The starting design is a 63-residue minibinder with two helices and two strands, and the model cannot settle on where it sits against its target, the bacterial [ribosomal protein bS18]-alanine N-acetyltransferase. Every structure and outcome here is computed, and none is measured.

Target sequence: MTEADLVDLVLAEEEKPAWTAAQFAEELYHPYAWQFVACHGETSRFAGYICCRSVVGEGEILKFSVIRDFRGQGVGRLLLQSALQRMAEEGASRCYLEVRDSNDIARDLYEKFGFRQIGYRRDYYSSPREAAVVYKLNIAKGGKAK

Starting binder: DALEAFLRLFAAEFGGRSPEEAERRVREFLEERFPADGIFIVFLRIVREDGEPRFVFYIVRER

The two are predicted to dock like this:
């Protein structure tokens, strides 16, 4: 199982509860928001997405999901790499994200990508109620960790 | 399918635009350009022009 496969599995484990249609809509209209969407050419199916914001030297990953039928195929890695590359191209020097404290697989994968824990937010998630670990990545040219 | 799932994510947004029209435009674009195997990564951003939402999208990479 590759790191890309593990990223896809992590996204599946974090889907509860998913953003509502209204929450997703609100994000799409945010002035600094942008997204990458993965589509599968052979099946014409929507495979996943990553929702980001970037402004003045900073990037943030807000939502990151791979559709179940496409998990384990590297879609998650491709989305993450594309997002980090765009953040770097826009001049961002760092990227932030939050993840459930109990999600050891996701935390391992983000740390292997170069993210480092910088904070902790009690009672951040609901259903179930759980803390978030806050991660930061320092972005090098080309979207890689420094 | 993936295109339909993509358009459902936008349908809740476009109370002032036809979801069918948005779906048609995106499908036509993809079908004309991407008959090949693999995963396409599409950049997407909504900008406002005179108070109306507009899609900006383009293909970034193909695998």
């Amino acid at each position: 199982m590759t790191e890309a496969d593990l990223v896809d599995l992590v996204l599946a484990e974090e889907e509860k509860p998913a953003w509502t249609a209204a929450q997703f809509a609100e994000e799409l209209y945010h002035p600094y928001a942008w997204q990458f969407v993965a589509c599968h050419g052979e099946t014409s199916r929507f495979a996943g997405y990553i929702c980001c914001r970037s402004v003045v030297g900073e990037g943030e990953i807000l939502k990151f999901s791979v559709i179940r039928d496409f998990r384990g195929q590297g879609v998650g890695r491709l989305l993450l790499q594309s997002a980090l590359q765009r953040m770097a191209e826009e001049g961002a020097s760092r990227c932030y994200l939050e993840v459930r404290d109990s999600n050891d697989i996701a935390r391992d994968l983000y740390e292997k990508f170069g993210f480092r824990q910088i904070g902790y937010r009690r009672d951040y998630y609901s259903s179930p109620r759980e803390a978030a670990v806050v991660y930061k990545l320092n972005i090098a040219k080309g979207g890689k960790a420094k | 399918d993936a295109l339909e799932a993509f358009l459902r994510l936008f349908a809740a947004e476009f109370g002032g635009r036809s979801p069918e029209e948005a779906e048609r435009r995106v499908r036509e674009f993809l079908e004309e350009r991407f008959p090949a195997d693999g995963i396409f990564i599409v950049f997407l951003r909504i900008v406002r022009e005179d108070g109306e939402p507009r899609f900006v999208f383009y293909i970034v990479r193909e695998r």

Trial 1 makes the binder edits D1E+F43Y+R48I, and predicted binding is essentially unchanged. They lengthen the N-terminal acid and, on the first strand, add a hydroxyl and remove a charge. Neither version has a reliable placement, so there are no contacts to compare. The start remains the running best.

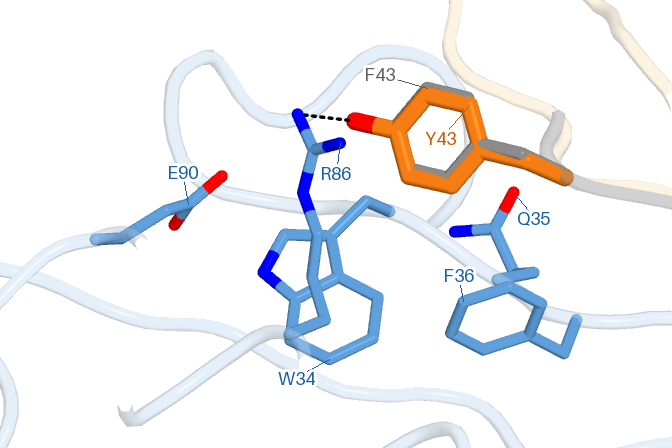
F43Y near target W34, F36 and R86, with the old side chain gray, the new one orange and target residues blue. Only one of the repeated predictions is pictured each time, with dashes for its possible hydrogen bonds; only those that persist from model to model count as bonds in the text.

Trial 2, R61P, is predicted to bind more tightly and becomes the running best. The binder now has a defined pose, yet this proline near its C-terminus makes no consistent contact with the target. Proline restricts the backbone, so the benefit may be indirect.

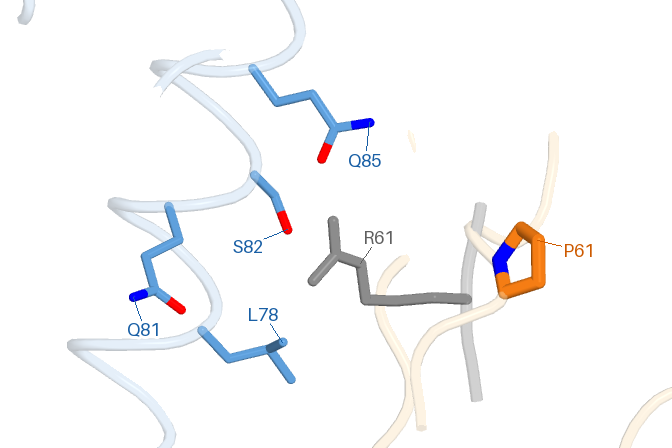
R61P with target L78, Q81, S82 and Q85.

Trial 3 is D37E, and the calculation has no real preference. In the loop before the first strand, D37 holds its negative charge close to target E42. Glutamate still touches E42 without that close approach of charges, but any relief seems too small to matter. The edit is not kept.

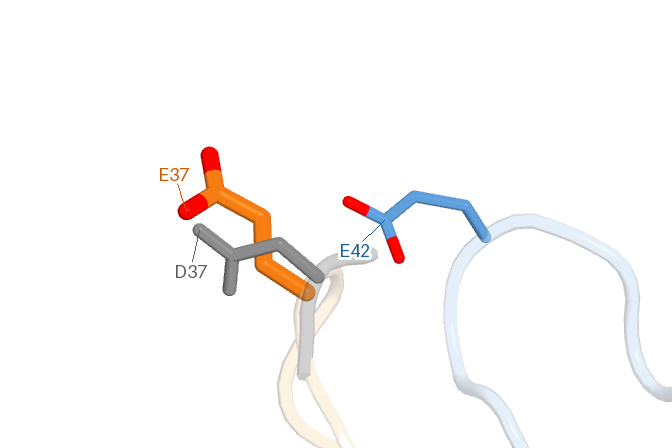
D37E beside target E42.

In trial 4, D1M+D37E+F55L, the modelled interface improves, and all three edits carry forward. D1 had no lasting contact, whereas M1 lies against target F46 and forms a backbone hydrogen bond with it. Methionine suits an aromatic neighbor, a plausible source of the gain. E37 leaves target E42, L55 only grazes target L28 as F55 did, and binder A2, A5 and L9 lose contacts.

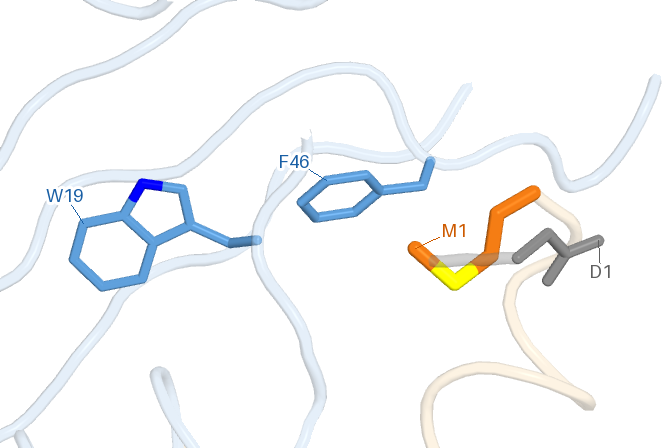
D1M with target W19 and F46, the old binder laid onto the new pose.

Trial 5, F6I+L44R+I46V, underperforms in silico and is dropped. On the first helix, I6 keeps target V37 but loses F24. On the first strand, R44 trades target V37 for L28 and adds a hydrogen bond to Q35, while V46 loses target Y29 and scarcely reaches L28. Thinner coverage of this hydrophobic patch may outweigh the new bond.

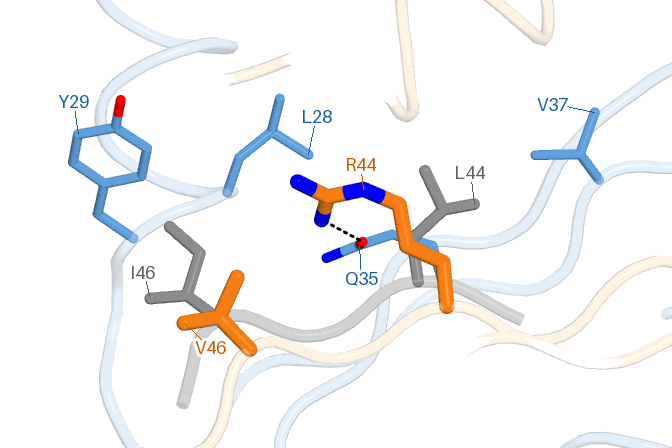
L44R and I46V with target L28, Y29, Q35 and V37.

Trial 6, A36D+F40V+I46V, is expected to be a weaker binder and is set aside. A36 had a backbone hydrogen bond to target E42, which D36 lacks, perhaps because the acids repel. V40 keeps the backbone bond to target C39 but loses the phenylalanine's packing against C39 and G41. V46 retains target L28 and Y29. The pose also shifts, making blame hard to assign.

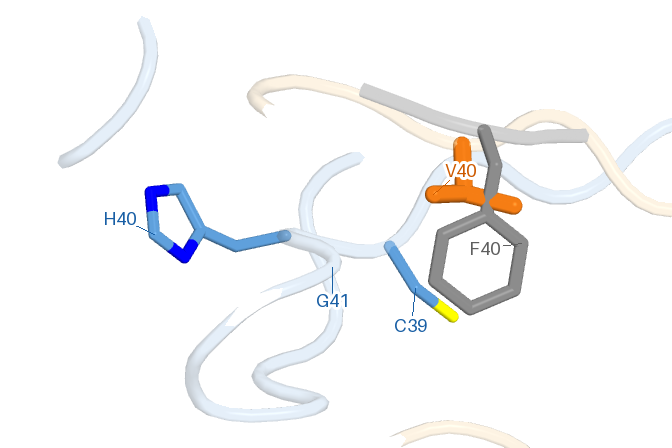
F40V with target C39, H40 and G41.

Trial 7, F10L+F14V+I46V, is predicted to bind much more tightly and takes over as the running best. On the first helix, F10 touched only target L28, but L10 reaches F24, A25 and L28. V14 keeps target A25 and gives up L28, while V46 preserves the isoleucine's contacts. Smaller side chains may let the binder helix settle closer to the target helix, though no single edit can be credited.

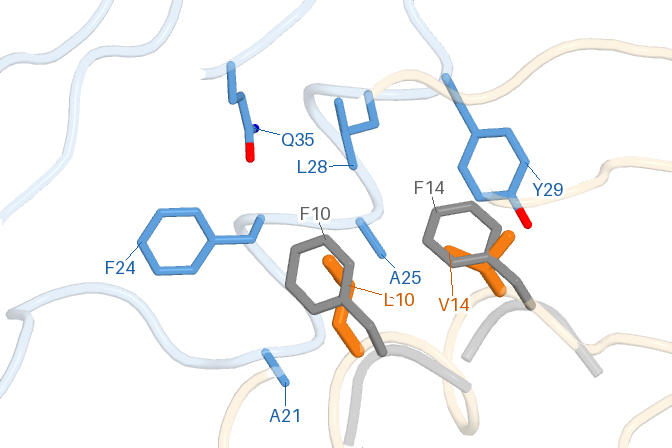
F10L and F14V facing target F24, A25, L28 and Y29.

Trial 8, M1G+F6Q+V46F, is strongly disfavored by the calculation and is discarded. The variant has no dependable pose. Previously M1 bonded to the backbone of target F46, F6 lay against target F24, V37 and F46, and V46 met target L28 and Y29. Polar glutamine is a poor match for that greasy surface, and a ring at binder position 46 may crowd it.

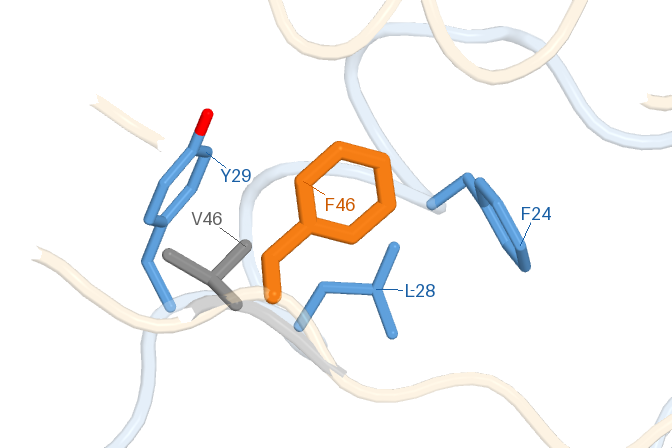
V46F with target F24, L28 and Y29.

With A2L+F40V+F43G in trial 9, the modelled interface deteriorates sharply, so the running best stands. F43 rested against target W34, F36 and R86, whereas glycine only brushes Q35 and F36 and probably loosens the strand. V40 again keeps just its backbone bond. L2 finds target Y49, but the pose moves, and binder M1 and L3 lose their backbone bonds to target F46 and S44.

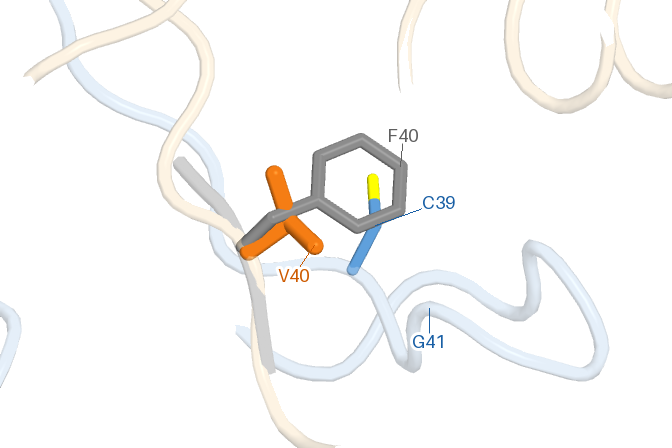
F40V beside target C39 and G41.

Trial 10, L3N+P35G+E37R, is expected to be a far weaker binder and is not retained. N3 contacts target F46 and hydrogen bonds to its backbone, replacing the leucine's hold on target C39 and S44. R37 forms a salt bridge with target E42, and G35, like the proline, skims target G41. Binder M1 loses its backbone bond, and L10 loses target F24 and A25. The new polar contacts apparently cannot make up for this.

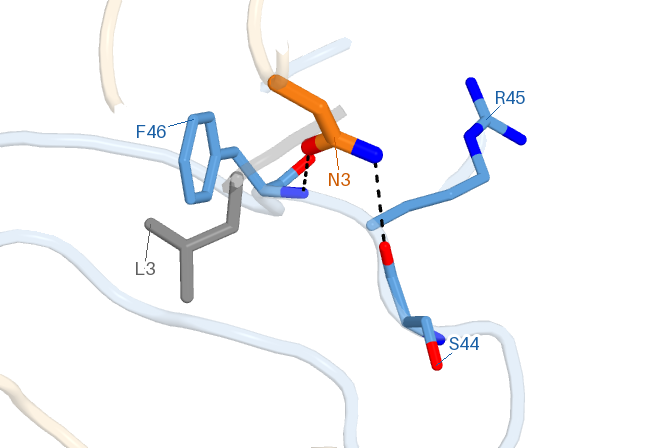
L3N with target S44, R45 and F46, the old binder laid onto the new pose.

Trial 11, L9E+R33F+F40V, outperforms the running best in silico and replaces it. E9 stays marginal to target A21, and F33, on the second helix, stays off the interface. V40 keeps both its bond and its packing with target C39. Nearby, binder F34 now meets target C39 and G41, and P35 meets target E42, although I39 and R45 lose contacts. The smaller valine may make room for that loop, but its appearance in two poorer variants shows that context matters.

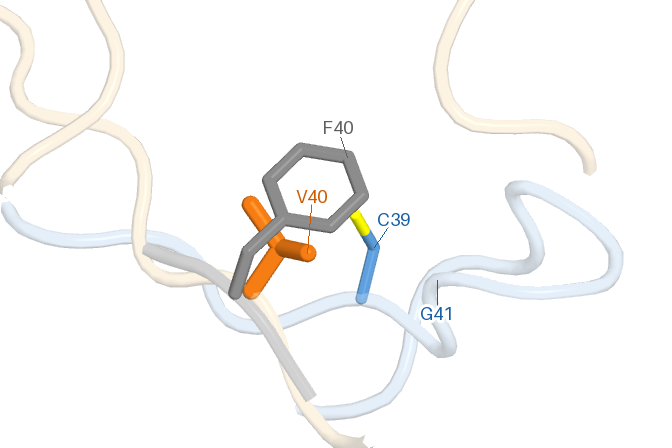
F40V with target C39 and G41.

Trial 12, A36N+G38S+V42S, is predicted to bind far more weakly and is dropped. The model can no longer place the binder. All three original residues made backbone hydrogen bonds: A36 to target G41 and E42, G38 to target G41, and V42 to target V37. Side chains can affect such bonds indirectly, since glycine permits unusual turns and valine favors a strand more than serine does.

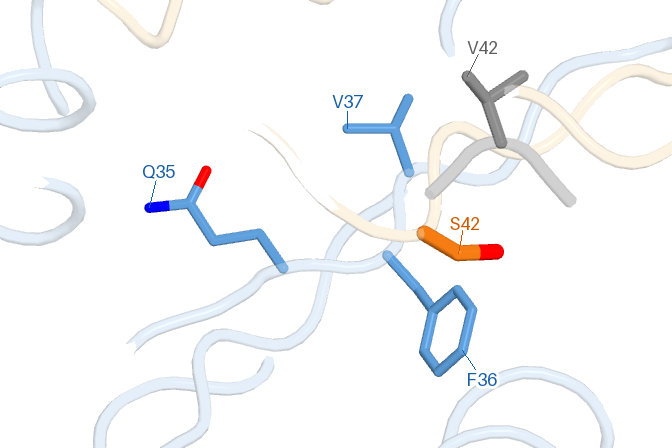
V42S near target Q35, F36 and V37, the variant laid onto the earlier pose.

Trial 13, M1S+L3M+R45Y, underperforms badly in silico, and nothing carries forward. No credible pose remains. M1 had lain against target K16 and P17 with backbone bonds to E15 and F46, and L3 had held target C39 and S44. R45, although near the like charge of target R86, formed a salt bridge with target E90. Serine offers little packing and tyrosine no positive charge, so either could contribute.

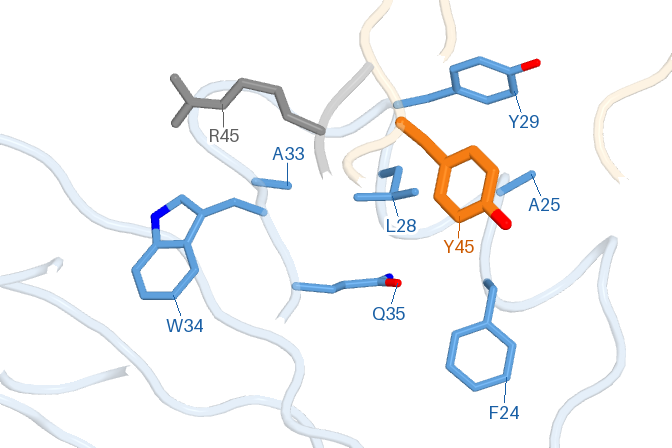
R45Y with target L28, A33, W34 and Q35, the variant laid onto the earlier pose.

Trial 14, V14I+F34L+I39M, leaves the modelled interface about as good as before and is not adopted. I14 adds target Y29 to A25, and L34 swaps target C39 and G41 for S44. M39 keeps target V75 and L78 while extending to C39, H40 and A47. These positions seem to tolerate other hydrophobic residues, but the extra contacts bring no predicted gain.

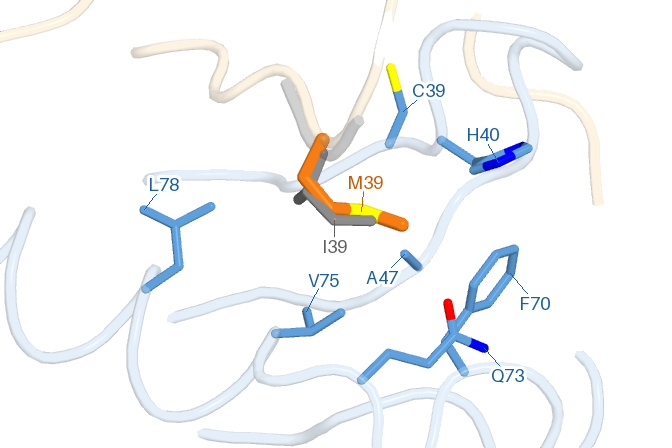
I39M among target C39, H40, A47, V75 and L78.

Trial 15, L3P+E13R+P35F, is heavily disfavored by the calculation and is discarded. The binder's placement becomes uncertain. L3 had a backbone bond to target S44, E13 lay over target A21 and A22, and P35 touched target E42. Proline has no amide hydrogen to donate, which may matter at position 3, though the charge reversal and the bulkier loop residue are also suspects.

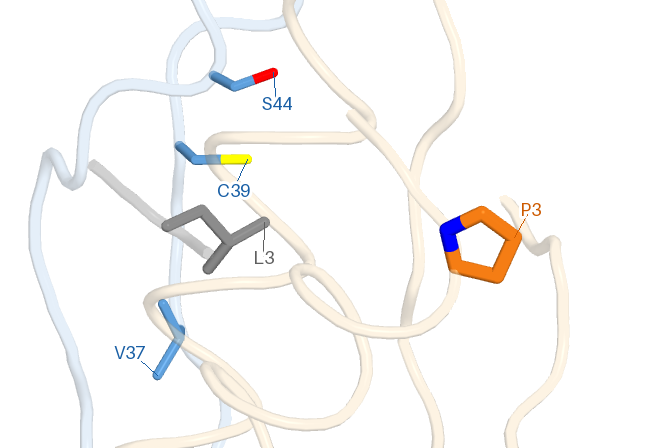
L3P near target V37, C39 and S44, the variant laid onto the earlier pose.

In trial 16, A36G+L44M+E62A, the modelled interface deteriorates greatly, and the running best is unchanged. G36 loses the backbone bonds to target G41 and E42, possibly because the loop becomes too flexible. M44 keeps its backbone bond to target Q35 and its contact with V37, but no longer packs against Q35. A62 gives up only a faint touch on target L78.

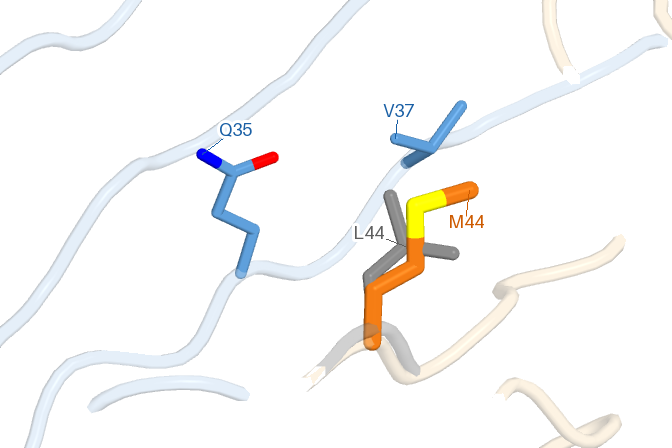
L44M with target Q35 and V37.

Trial 17, M1D+E13A+I39P, is expected to be a much weaker binder and is dropped. With no trustworthy pose, only the old contacts offer clues. The edits remove the methionine lying against target K16 and P17, shorten the side chain over target A21 and A22, and replace the isoleucine against target V75 and L78. Proline may also distort the start of the strand.

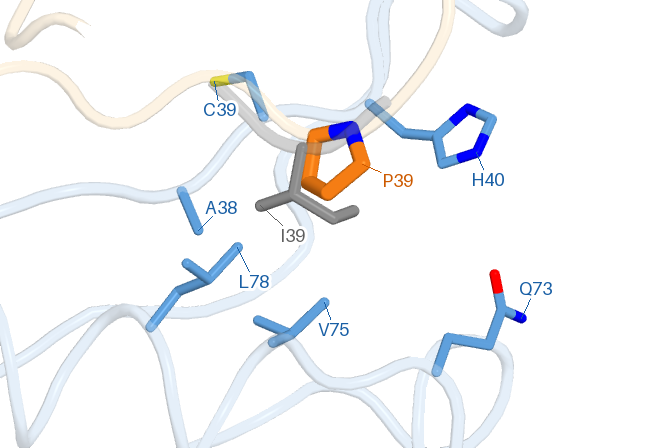
I39P with target C39, H40, V75 and L78.

Trial 18, L10V+R25E+P53K, is favored by the calculation and becomes the running best. V10 touches target A21 in place of F24, A25 and L28. E25 remains away from the target, and K53, on the second strand, lies against target Y29 as proline did. The backbone of binder E13 gains a hydrogen bond to target Y29, while L44 loses its packing against target Q35. The helix may be seated better, but the contacts do not clearly explain the gain.

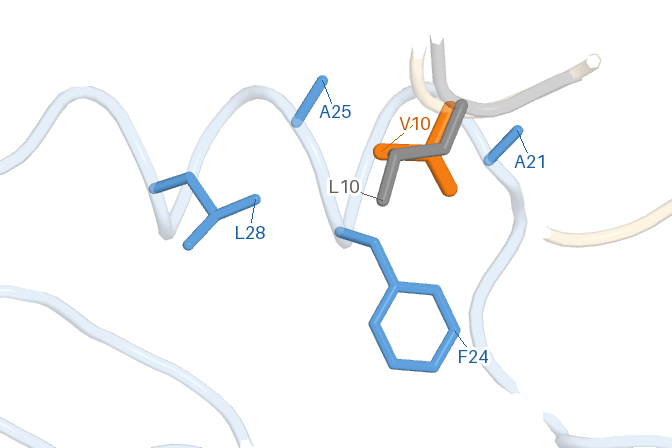
L10V facing target A21, F24, A25 and L28.

Trial 19, V40A+I41V+L44V, is predicted to bind far more weakly and is not kept. Each edit shortens a side chain on the first strand. A40 stops packing against target C39, V41 keeps target F36 and L78 but loses A38 and L79, and V44 loses target L28 and V37. The backbone bonds at binder positions 40 and 44 survive, suggesting that strand pairing needs side-chain packing to support it.

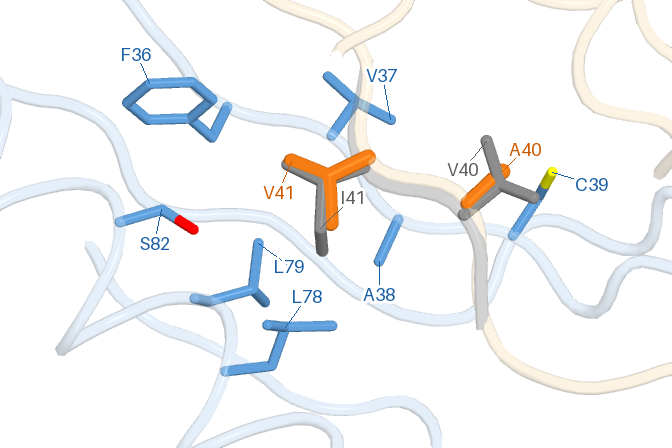
I41V and V40A with target F36, A38, C39, L78 and L79.

The best design overall comes from trial 18. It has a confident modelled interface and is predicted to bind far more tightly than the start.

Final binder: MALEAFLREVAAEVGGRSPEEAEREVREFLEEFFPAEGIVIVFLRVVREDGEKRLVFYIVPER

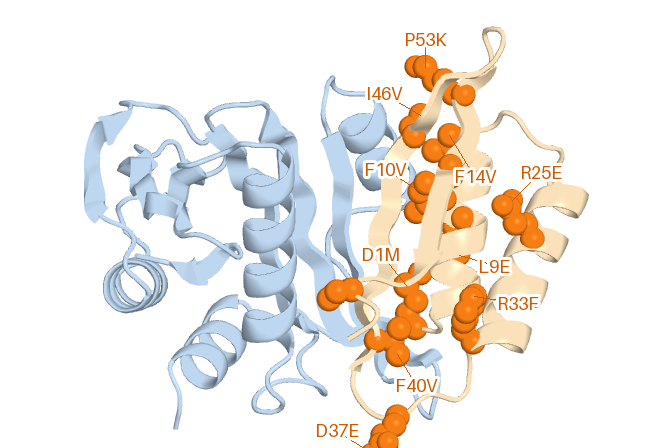
The final complex, target pale blue and binder pale orange, with side chains that differ from the start as orange spheres.

Since most edits came in groups, the lessons for single positions are inferences. Above all, the predictions favor a binder strand that pairs, through positions 40, 42 and 44, with the backbone of target C39, V37 and Q35. That strand needs substantial hydrophobic side chains: I39 and I41 toward target V75, L78 and L79, an aromatic F43 against target W34 and F36, and L44 over target L28 and V37. Valine is enough at binder positions 40 and 46, and R45 supplies a positive partner for target E90.

On the first helix, the predictions favor F6 against target F24, V37 and F46, with small aliphatic residues at 10 and 14 facing target A21 and A25. At the N-terminus they favor M1 and L3, which combine hydrophobic packing with backbone bonds to target F46 and S44. In the loop they favor keeping P35, A36 and G38 beside target G41 and E42.

The changes to avoid, judging by the calculations, are glycine, proline or serine in the pairing strand, shortening several of its side chains at once, and polar replacements at binder positions 1, 3 and 6. Added salt bridges and hydrogen bonds are not favored when they come at the cost of this packing and pairing.